# Fitting a minibinder to an FeS cluster biogenesis protein

A tyrosine on a loop is the landmark of this binding site, offering a broad aromatic ring tipped with a hydroxyl group. The site also holds several aspartates, some methionines and isoleucines, and loop backbone available for hydrogen bonding. The target is an FeS cluster biogenesis domain-containing protein from Lactobacillaceae, and the binder is a 63-residue minibinder. Every structure and binding outcome here is computed, and none is measured.

Target sequence: MKLTITDAAKEKIQNKVQGDAKFFLSLDDGVGNYSDAGSCAIDTSFDLIAVDPDLEDKDFNASMDSDLGPIYYKDYSGSFLEQNLKFDVMYNALILSGDSGMIDGNVPVIDKRK

Starting binder: GKKEPLFANFRQKKGKITASVDDVEIPAKLIGKNIIEVEVDGKTYTTDKKEIKHNFAYVYEQQ

Predicted structure:
């Protein structure tokens, strides 16, 4: 699984997250340390979470290749993902798409480093 | 009248709608079951919740 990151998306991510980080692509399903328990989302929703590079989280047990290094995700959320993924920017929001089309038109970048 | 829609992004958590325009969080509320109202620069914009696809939609200025 590979995530292509456009120049615009990389700039947006790096403007919010400067320096060393490990990245989680976190499905907002109420599971794990980066998704609150609660009602279902309107649509499939992912957050891009920056954590300290040495942080380990048992829920984030799979990875994809990217120009930002490995991006970790919850393995079962792969059912919403594709072999070839893309981050781009549309109207100043980070968006996630695959070969089949749009996956999430609103991917917040959230810095959780200490 | 002349109406310029805004492109807005949405999330729903625990029944609450949140919104942003140009990656800036803005006030939003659900009116009844189906109408989402957002406020930008003192103006009110609306959309039907069903128009939101992949967490985004255009919102239109209220008269």
């Amino acid at each position: 699984m590979k995530l292509t990151i456009t120049d615009a998306a990389k700039e947006k991510i790096q403007n919010k997250v400067q320096g060393d980080a490990k990245f989680f692509l976190s499905l907002d399903d109420g599971v794990g340390n980066y998704s609150d328990a609660g009602s279902c989302a309107i649509d499939t929703s992912f957050d891009l979470i920056a954590v300290d590079p040495d942080l380990e989280d048992k829920d984030f047990n799979a990875s994809m290749d990217s120009d930002l290094g490995p991006i970790y995700y919850k393995d079962y959320s792969g059912s919403f993902l594709e072999q070839n993924l893309k981050f781009d920017v549309m109207y100043n929001a980070l968006i996630l798409s695959g070969d089949s089309g749009m996956i999430d038109g609103n991917v917040p970048v959230i810095d959780k480093r200490k | 009248g002349k109406k310029e829609p805004l492109f807005a992004n949405f999330r729903q958590k625990k029944g609450k709608i949140t919104a942003s325009v140009d990656d800036v969080e803005i006030p939003a509320k659900l009116i009844g079951k189906n109408i989402i109202e957002v406020e930008v620069d003192g103006k009110t914009y609306t959309t039907d919740k069903k128009e939101i696809k992949h967490n985004f939609a255009y919102v239109y200025e209220q008269q």

Each variant is made from the current lead, meaning the best design so far. Mutations always refer to the binder.

## 1. Arg11Met and Gln12Val

Arg11, on the binder's first strand, forms salt bridges with target Asp28, Asp47 and Asp104, while its neighbor Gln12 rests against target Ile42. This variant is predicted to bind far more weakly than the starting design, which remains the lead.

No reliable binding pose emerges. Methionine keeps much of arginine's length but none of its charge, so the aspartates probably lose their partner, although Gln12Val may contribute.

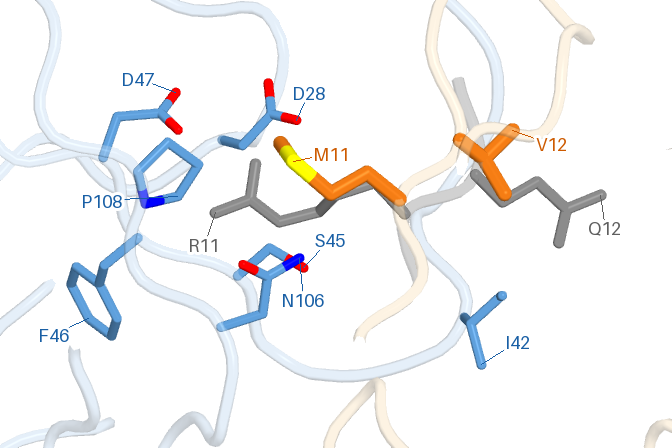
Arg11Met and Gln12Val laid onto the earlier pose, with old side chains in gray, new ones in orange, and target residues including Asp28, Ile42 and Asp47 in blue. Each close-up shows one of several predicted models, with close polar atoms joined by dashes; a bond that most other predictions lack is treated as absent in the text.

## 2. Asp22Asn, His54Phe and Asn55Ser

These binder loop residues all hydrogen-bond to the target: Asp22 to Asn92, His54 to Asp43 and Gly105, and Asn55 to Asp43, Thr44, Ser45 and Asp104. The mutated binder should bind far less avidly than the current lead, and it is dropped.

Its placement on the target is uncertain. Serine may be too short to maintain asparagine's network, but the three effects cannot be separated.

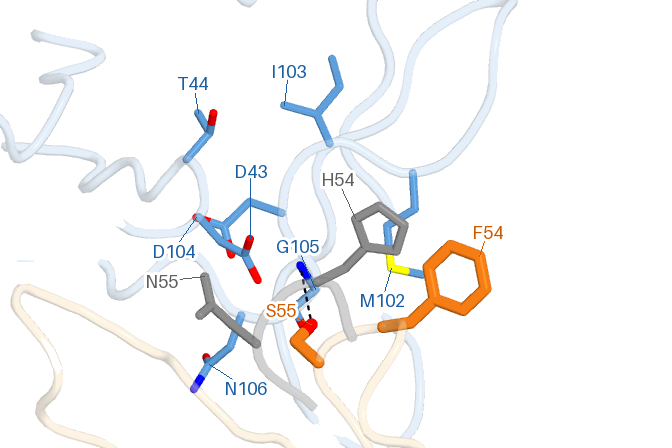
Asn55Ser and His54Phe near target Asp43, Thr44, Met102, Asp104 and Gly105.

## 3. Lys13Arg and Phe56Gln

Lys13 pairs with target Asp28, and Phe56, on the sixth strand, lies against target Met90, Met102 and Gly105. The predicted effect on binding is strongly favorable, and both mutations enter the lead.

Arg13 now pairs with target Asp47. Gln56 still touches target Met102 and Gly105 and adds a hydrogen bond to the Gly105 backbone, which a phenyl ring cannot supply. Either new polar contact could explain the gain, which comes even though binder Asn9 and Arg11 give up bonds to the backbone of target Gly105 and Asn106, respectively.

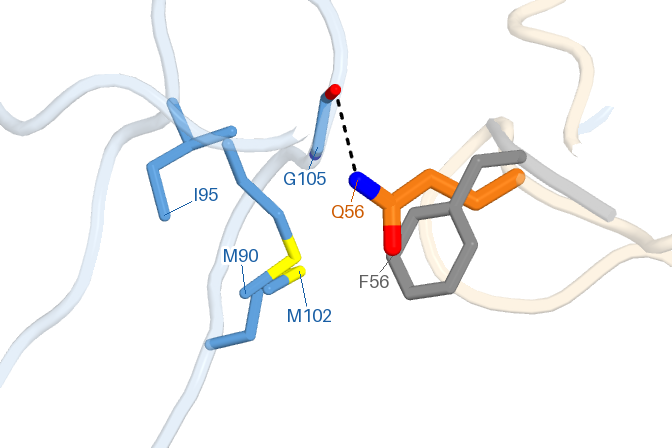
Phe56Gln with target Met90, Ile95, Met102 and Gly105.

## 4. Ile52Met and Asn55His

Ile52 leans on target Ile42, and the Asn55 side chain bonds to target Thr44, Ser45 and Asp104. In silico, this variant's affinity declines sharply, so the current lead stays.

Met52 preserves the Ile42 contact. His55 still reaches target Thr44 and Ser45 but loses the hydrogen bonds to Asp43 and Asp104, suggesting that a ring fits this polar niche less well than a compact amide.

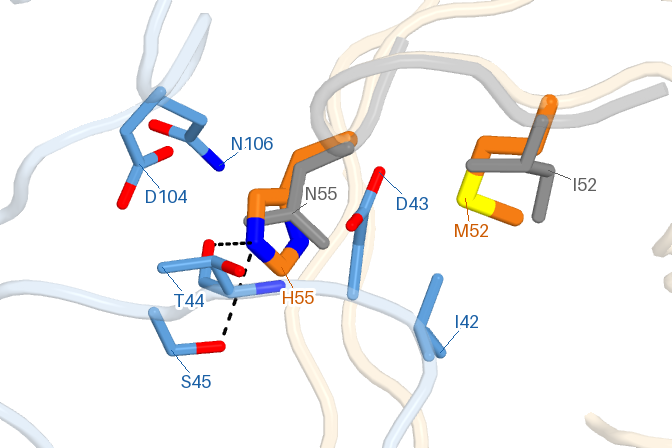
Asn55His and Ile52Met with target Ile42, Asp43, Thr44, Ser45 and Asp104.

## 5. Arg13Pro and Asn55Gly

Arg13 forms a salt bridge with target Asp47, while Asn55 links the target loops carrying Ser45 and Asp104. With these mutations, modelled binding suffers severely, and neither is kept.

The complex has no dependable geometry. Glycine removes the bonding side chain, and proline removes a charge and may distort the strand, so either could be responsible.

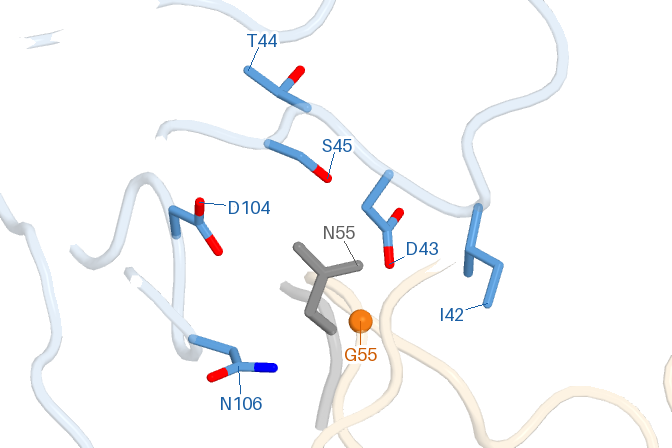
Asn55Gly laid onto the earlier pose, beside target Asp43, Thr44, Ser45 and Asp104.

## 6. Asn9Phe and Gln56Arg

Asn9, on the first strand, touches target Asn106, and Gln56 bonds to the backbone of target Gly105. This binder is computed to bind more weakly than the current lead and is set aside.

Phe9 extends to target Tyr91 and Ala93, but Arg56 lacks the Gly105 hydrogen bond. Bonds from binder His54 to target Met102 and from binder Tyr58 to target Tyr91 also vanish. The polar losses plausibly outweigh the added nonpolar contact.

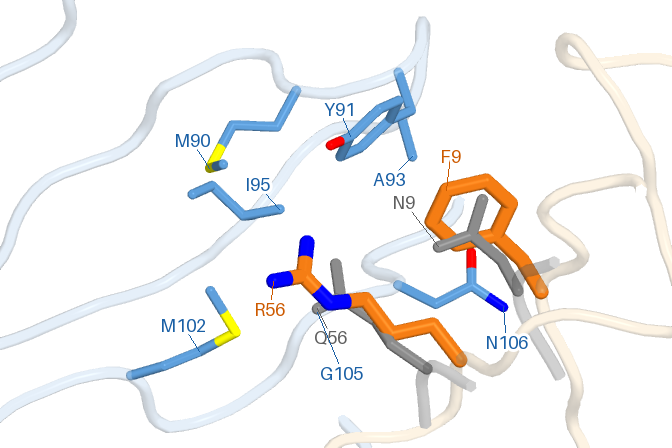
Gln56Arg and Asn9Phe with target Tyr91, Ala93, Met102, Gly105 and Asn106.

## 7. Phe7Ile, Asn9Pro and Gln56Ile

Phe7 sits against target Tyr91, Asn9 against target Asn106, and Gln56 against target Met102 and Gly105. The variant should bind less avidly than the current lead, which is retained.

Ile7 still meets the tyrosine, and Pro9 gains contact with target Tyr91 and Ala93. The Ile56 side chain cannot hydrogen-bond to Gly105, a loss shared with Arg56 and a likely cause. Binder Asp22 and Tyr58 also lose bonds to target Asn92 and Tyr91.

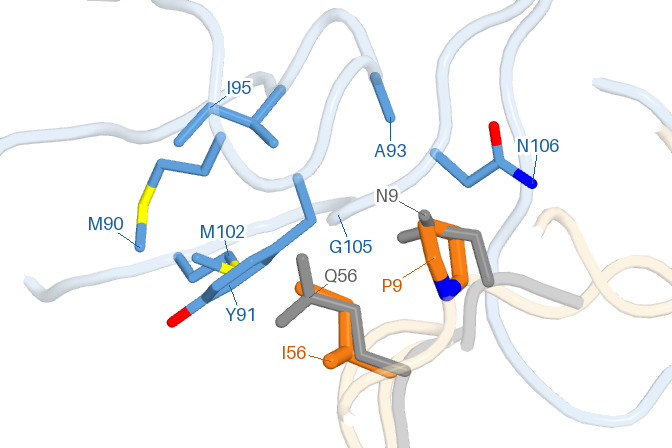
Gln56Ile and Asn9Pro with target Tyr91, Ala93, Met102, Gly105 and Asn106.

## 8. Arg11Ala and Asp23Arg

Arg11 pairs with target Asp28 and Asp47, and Asp23, in a binder loop, pairs with Lys12 on a target helix. The expected effect on binding is strongly unfavorable, leaving the lead unchanged.

No convincing pose is found. Alanine presumably leaves the aspartates without a key partner, as methionine would, and Arg23 may also repel the lysine.

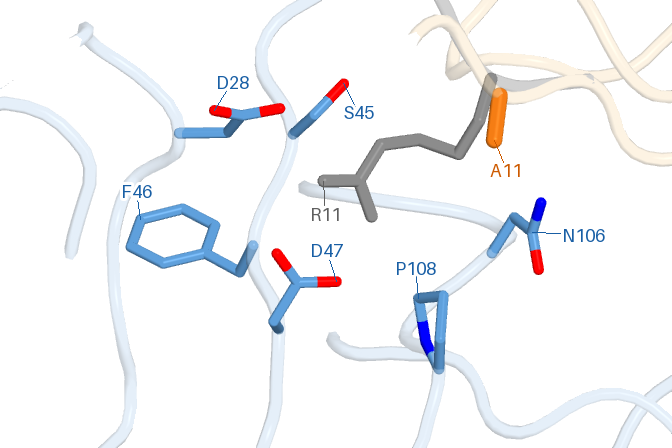
Arg11Ala laid onto the earlier pose, near target Asp28, Ser45, Phe46 and Asp47.

## 9. Ala8Val and Asn9Leu

Ala8 has no persistent contact with the target, and Asn9 touches target Asn106. In silico, affinity improves over the current lead, and both mutations are carried forward.

Leu9 reaches target Ala93 as well as Asn106, and binder Asp22 gains a hydrogen bond to target Asn92, although binder Asn55 and Tyr58 lose bonds to target Thr44 and Tyr91. Leucine may suit this partly nonpolar patch. Val8 makes no lasting contact but could help through valine's preference for strands.

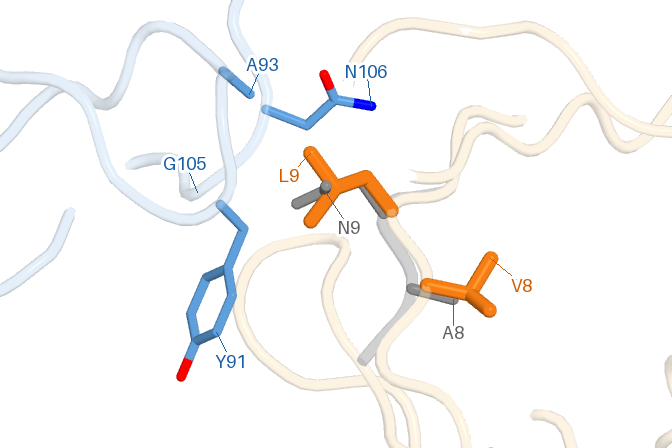
Asn9Leu and Ala8Val with target Tyr91, Ala93, Gly105 and Asn106.

## 10. Pro5Lys, Phe7Ile and Lys50Ser

Phe7 lies against target Tyr91, whereas Pro5 on the same strand and Lys50 in a loop have no regular target partner. Here predicted binding improves, and all three mutations join the lead.

Ile7 keeps the Tyr91 contact, and binder Gln56 now touches that tyrosine too. Lys5 and Ser50 remain unengaged, so the contacts explain little of the gain. Removing proline might make the strand more regular.

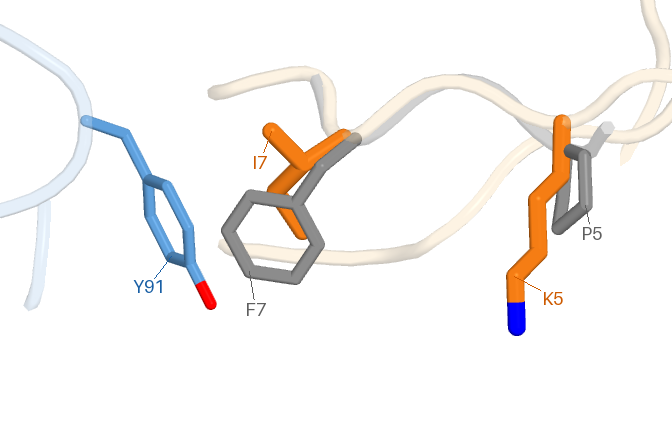
Phe7Ile and Pro5Lys with target Tyr91.

## 11. Lys14Phe, Gly15Asn and Asp23Trp

Among these loop residues, Lys14 touches target Asp36, Gly15 has no stable contact, and Asp23 pairs with target Lys12 and Lys16. This binder is predicted to bind far more weakly than the current lead and is discarded.

It cannot be placed reliably. Bulky aromatic groups, or the loss of a flexible glycine, may disturb the binder's loops.

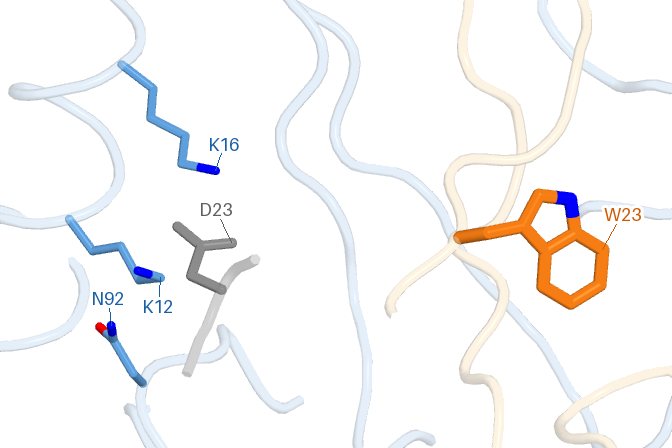
Asp23Trp laid onto the earlier pose, near target Lys12, Lys16 and Asn92.

## 12. Leu9Asn and Asn55Ser

Leu9 rests on target Asn106, and Asn55 bonds to target Asp43, Thr44, Ser45 and Asp104. The variant should bind far less avidly, so the current lead stands.

The bound arrangement is unresolved. Because earlier leads dock with asparagine at position 9, the shortened side chain at 55 is the likelier cause.

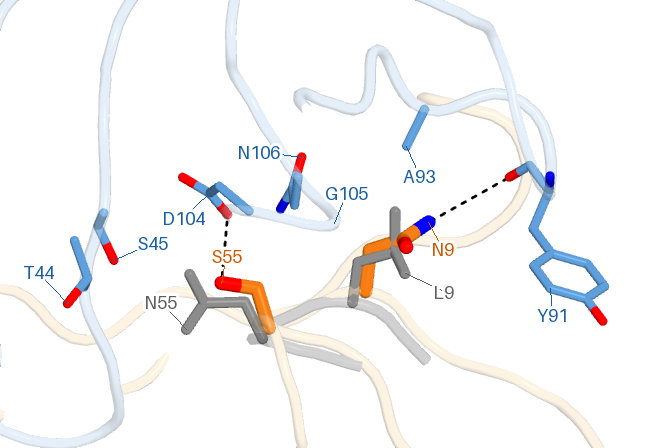
Asn55Ser and Leu9Asn with target Thr44, Ser45, Ala93, Asp104 and Asn106.

## 13. Gln12Thr and Gln56Asn

Gln12 contacts target Ile42, while Gln56 touches target Tyr91 and bonds to the backbone of target Gly105. The computed effect on binding is strongly unfavorable, and neither mutation is adopted.

Thr12 meets target Cys40 instead, and Asn56 only grazes target Met102. Asparagine has glutamine's amide on a chain one carbon shorter, so reach appears to matter at 56, though the change at 12 may share the blame.

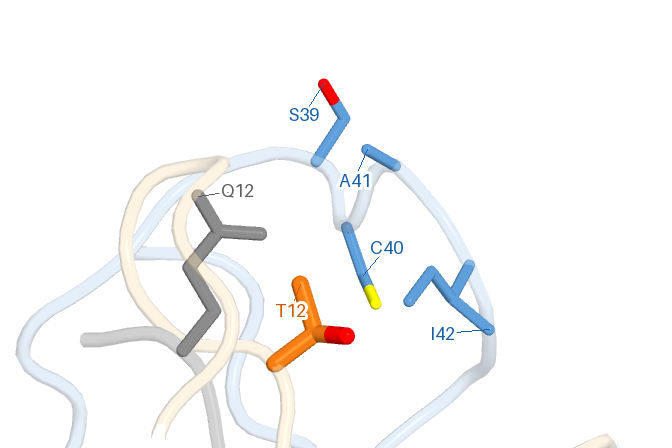
Gln12Thr with target Ser39, Cys40, Ala41 and Ile42.

## 14. Lys14Glu and Asp23Asn

Lys14 lies beside target Asp36, and Asp23 forms salt bridges with target Lys12 and Lys16. In silico, affinity is about on par with the current lead, which is kept.

Glu14 puts a negative charge near Asp36, and Asn23 trades the salt bridges for contact with target Asn92. Both changes look costly, so the contacts do not explain the result. Perhaps water screens these charges enough that they contribute little.

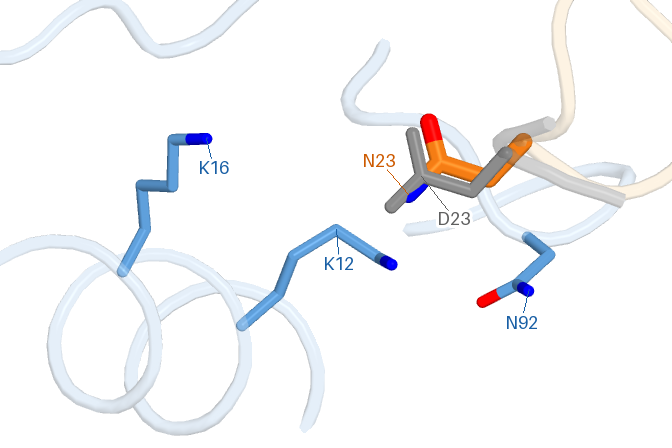
Asp23Asn with target Lys12, Lys16 and Asn92.

## 15. Leu9Ser and Asp22Leu

Leu9 touches target Asn106, and Asp22 bonds to target Asn92 through both backbone and side chain. With this pair, predicted binding suffers, and the lead is unchanged.

Ser9 still meets Asn106 but offers less nonpolar surface. Leu22 keeps the backbone bond and touches target Tyr91, yet its side chain cannot hydrogen-bond. Either deficit could account for the decline.

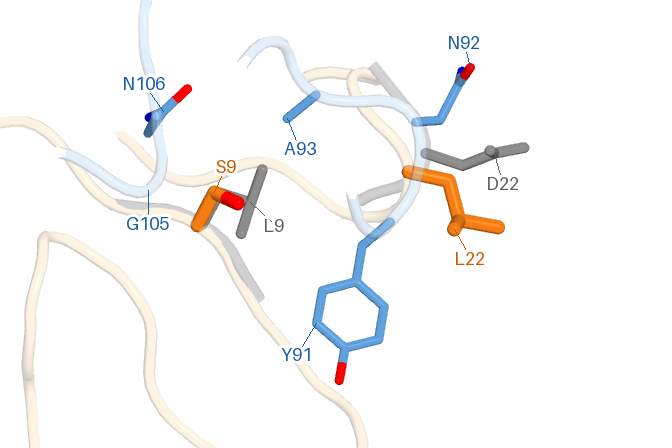
Asp22Leu and Leu9Ser with target Tyr91, Asn92, Ala93 and Asn106.

## 16. Phe10Asn and Lys53Tyr

The backbone of Phe10 bonds to target Asn106, and Lys53 only brushes target Asp43. This binder is modelled to bind far more weakly than the current lead and is dropped.

Asn10 bonds to Asn106 through its side chain, while the backbone bond passes to binder Leu9. Binder Leu6 replaces Ile7 against target Tyr91, and binder Gln12 leaves target Ile42. With Tyr53 still marginal, the pattern suggests that the first strand slips without Phe10 to position it.

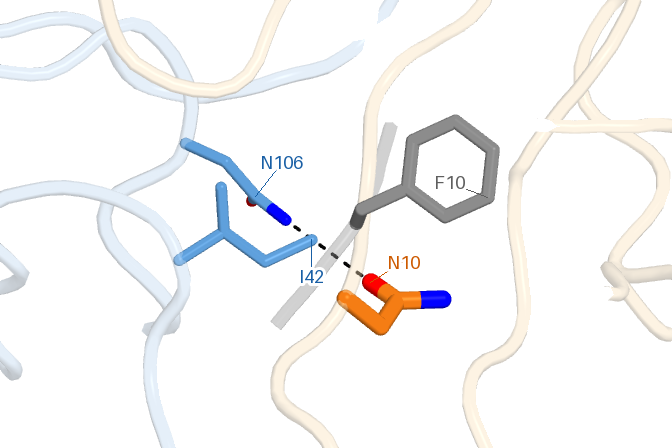
Phe10Asn with target Ile42 and Asn106.

## 17. Ile7Phe and Leu9Phe

Ile7 contacts target Tyr91, and Leu9 contacts target Asn106. The variant should bind about as avidly as the current lead, which stays in place.

Phe7 retains the tyrosine contact, and Phe9 spreads over target Met90, Tyr91, Ala93 and Asn106. Binder Gln56 exchanges target Tyr91 for Met102. The patch seems to accept larger hydrophobic groups without rewarding them.

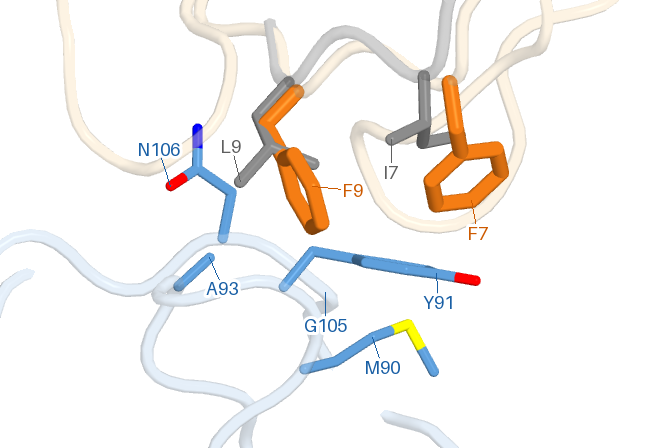
Leu9Phe and Ile7Phe with target Met90, Tyr91, Ala93 and Asn106.

## 18. Ile7Met, Phe10Ser and Asp23Thr

Ile7 meets target Tyr91, the Phe10 backbone bonds to target Asn106, and Asp23 pairs with target Lys12 and Lys16. The predicted effect on binding is strongly unfavorable, and none of the mutations is kept.

Met7 and Ser10 hold no lasting contacts, Thr23 just skims target Asn92, and binder Asp22 loses its bonds to that residue. Since positions 7 and 23 tolerate some other substitutions, losing Phe10 is the leading suspect.

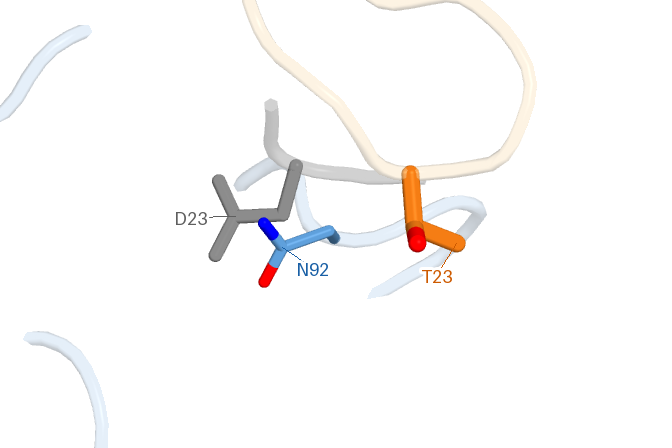
Asp23Thr near target Asn92, with the old binder laid onto the new pose.

## The resulting design

The best design is variant 10, predicted to bind far better than the start. It carries Pro5Lys, Phe7Ile, Ala8Val, Asn9Leu, Lys13Arg, Lys50Ser and Phe56Gln, and its interface is modelled with confidence.

Final binder: GKKEKLIVLFRQRKGKITASVDDVEIPAKLIGKNIIEVEVDGKTYTTDKSEIKHNQAYVYEQQ

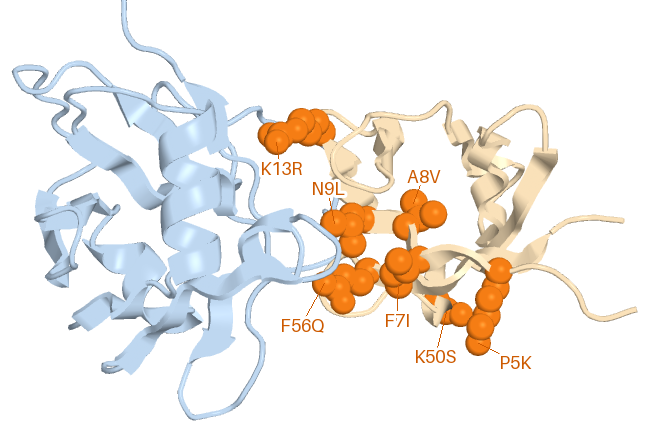
The whole final complex, with the target in pale blue, the binder in pale orange, and side chains that differ from the start as orange spheres.

## What this target wants

Every variant combines mutations, so preferences at single positions are inferences. The predictions favor arginines at binder positions 11 and 13, facing target Asp28 and Asp47. They also favor amides of particular lengths: asparagine at 55 for target Thr44, Ser45 and Asp104, and glutamine at 56 to reach the backbone of target Gly105.

Along the binder's first strand, they favor keeping Phe10, whose backbone bonds to target Asn106, with hydrophobic residues at 7 and 9, where isoleucine and leucine suffice. Binder Gln12, Ile17 and Ile52 cover target Ile42, while binder Asp22 and His54 add hydrogen bonds to target loops. The charges at binder positions 14 and 23 appear negotiable, although variants with a large replacement at 23 fare poorly.

The changes to avoid, on these predictions, are removing the arginines, replacing Asn55, putting a small polar residue at 10, and giving up the hydrogen bond from Gln56 to the target's backbone.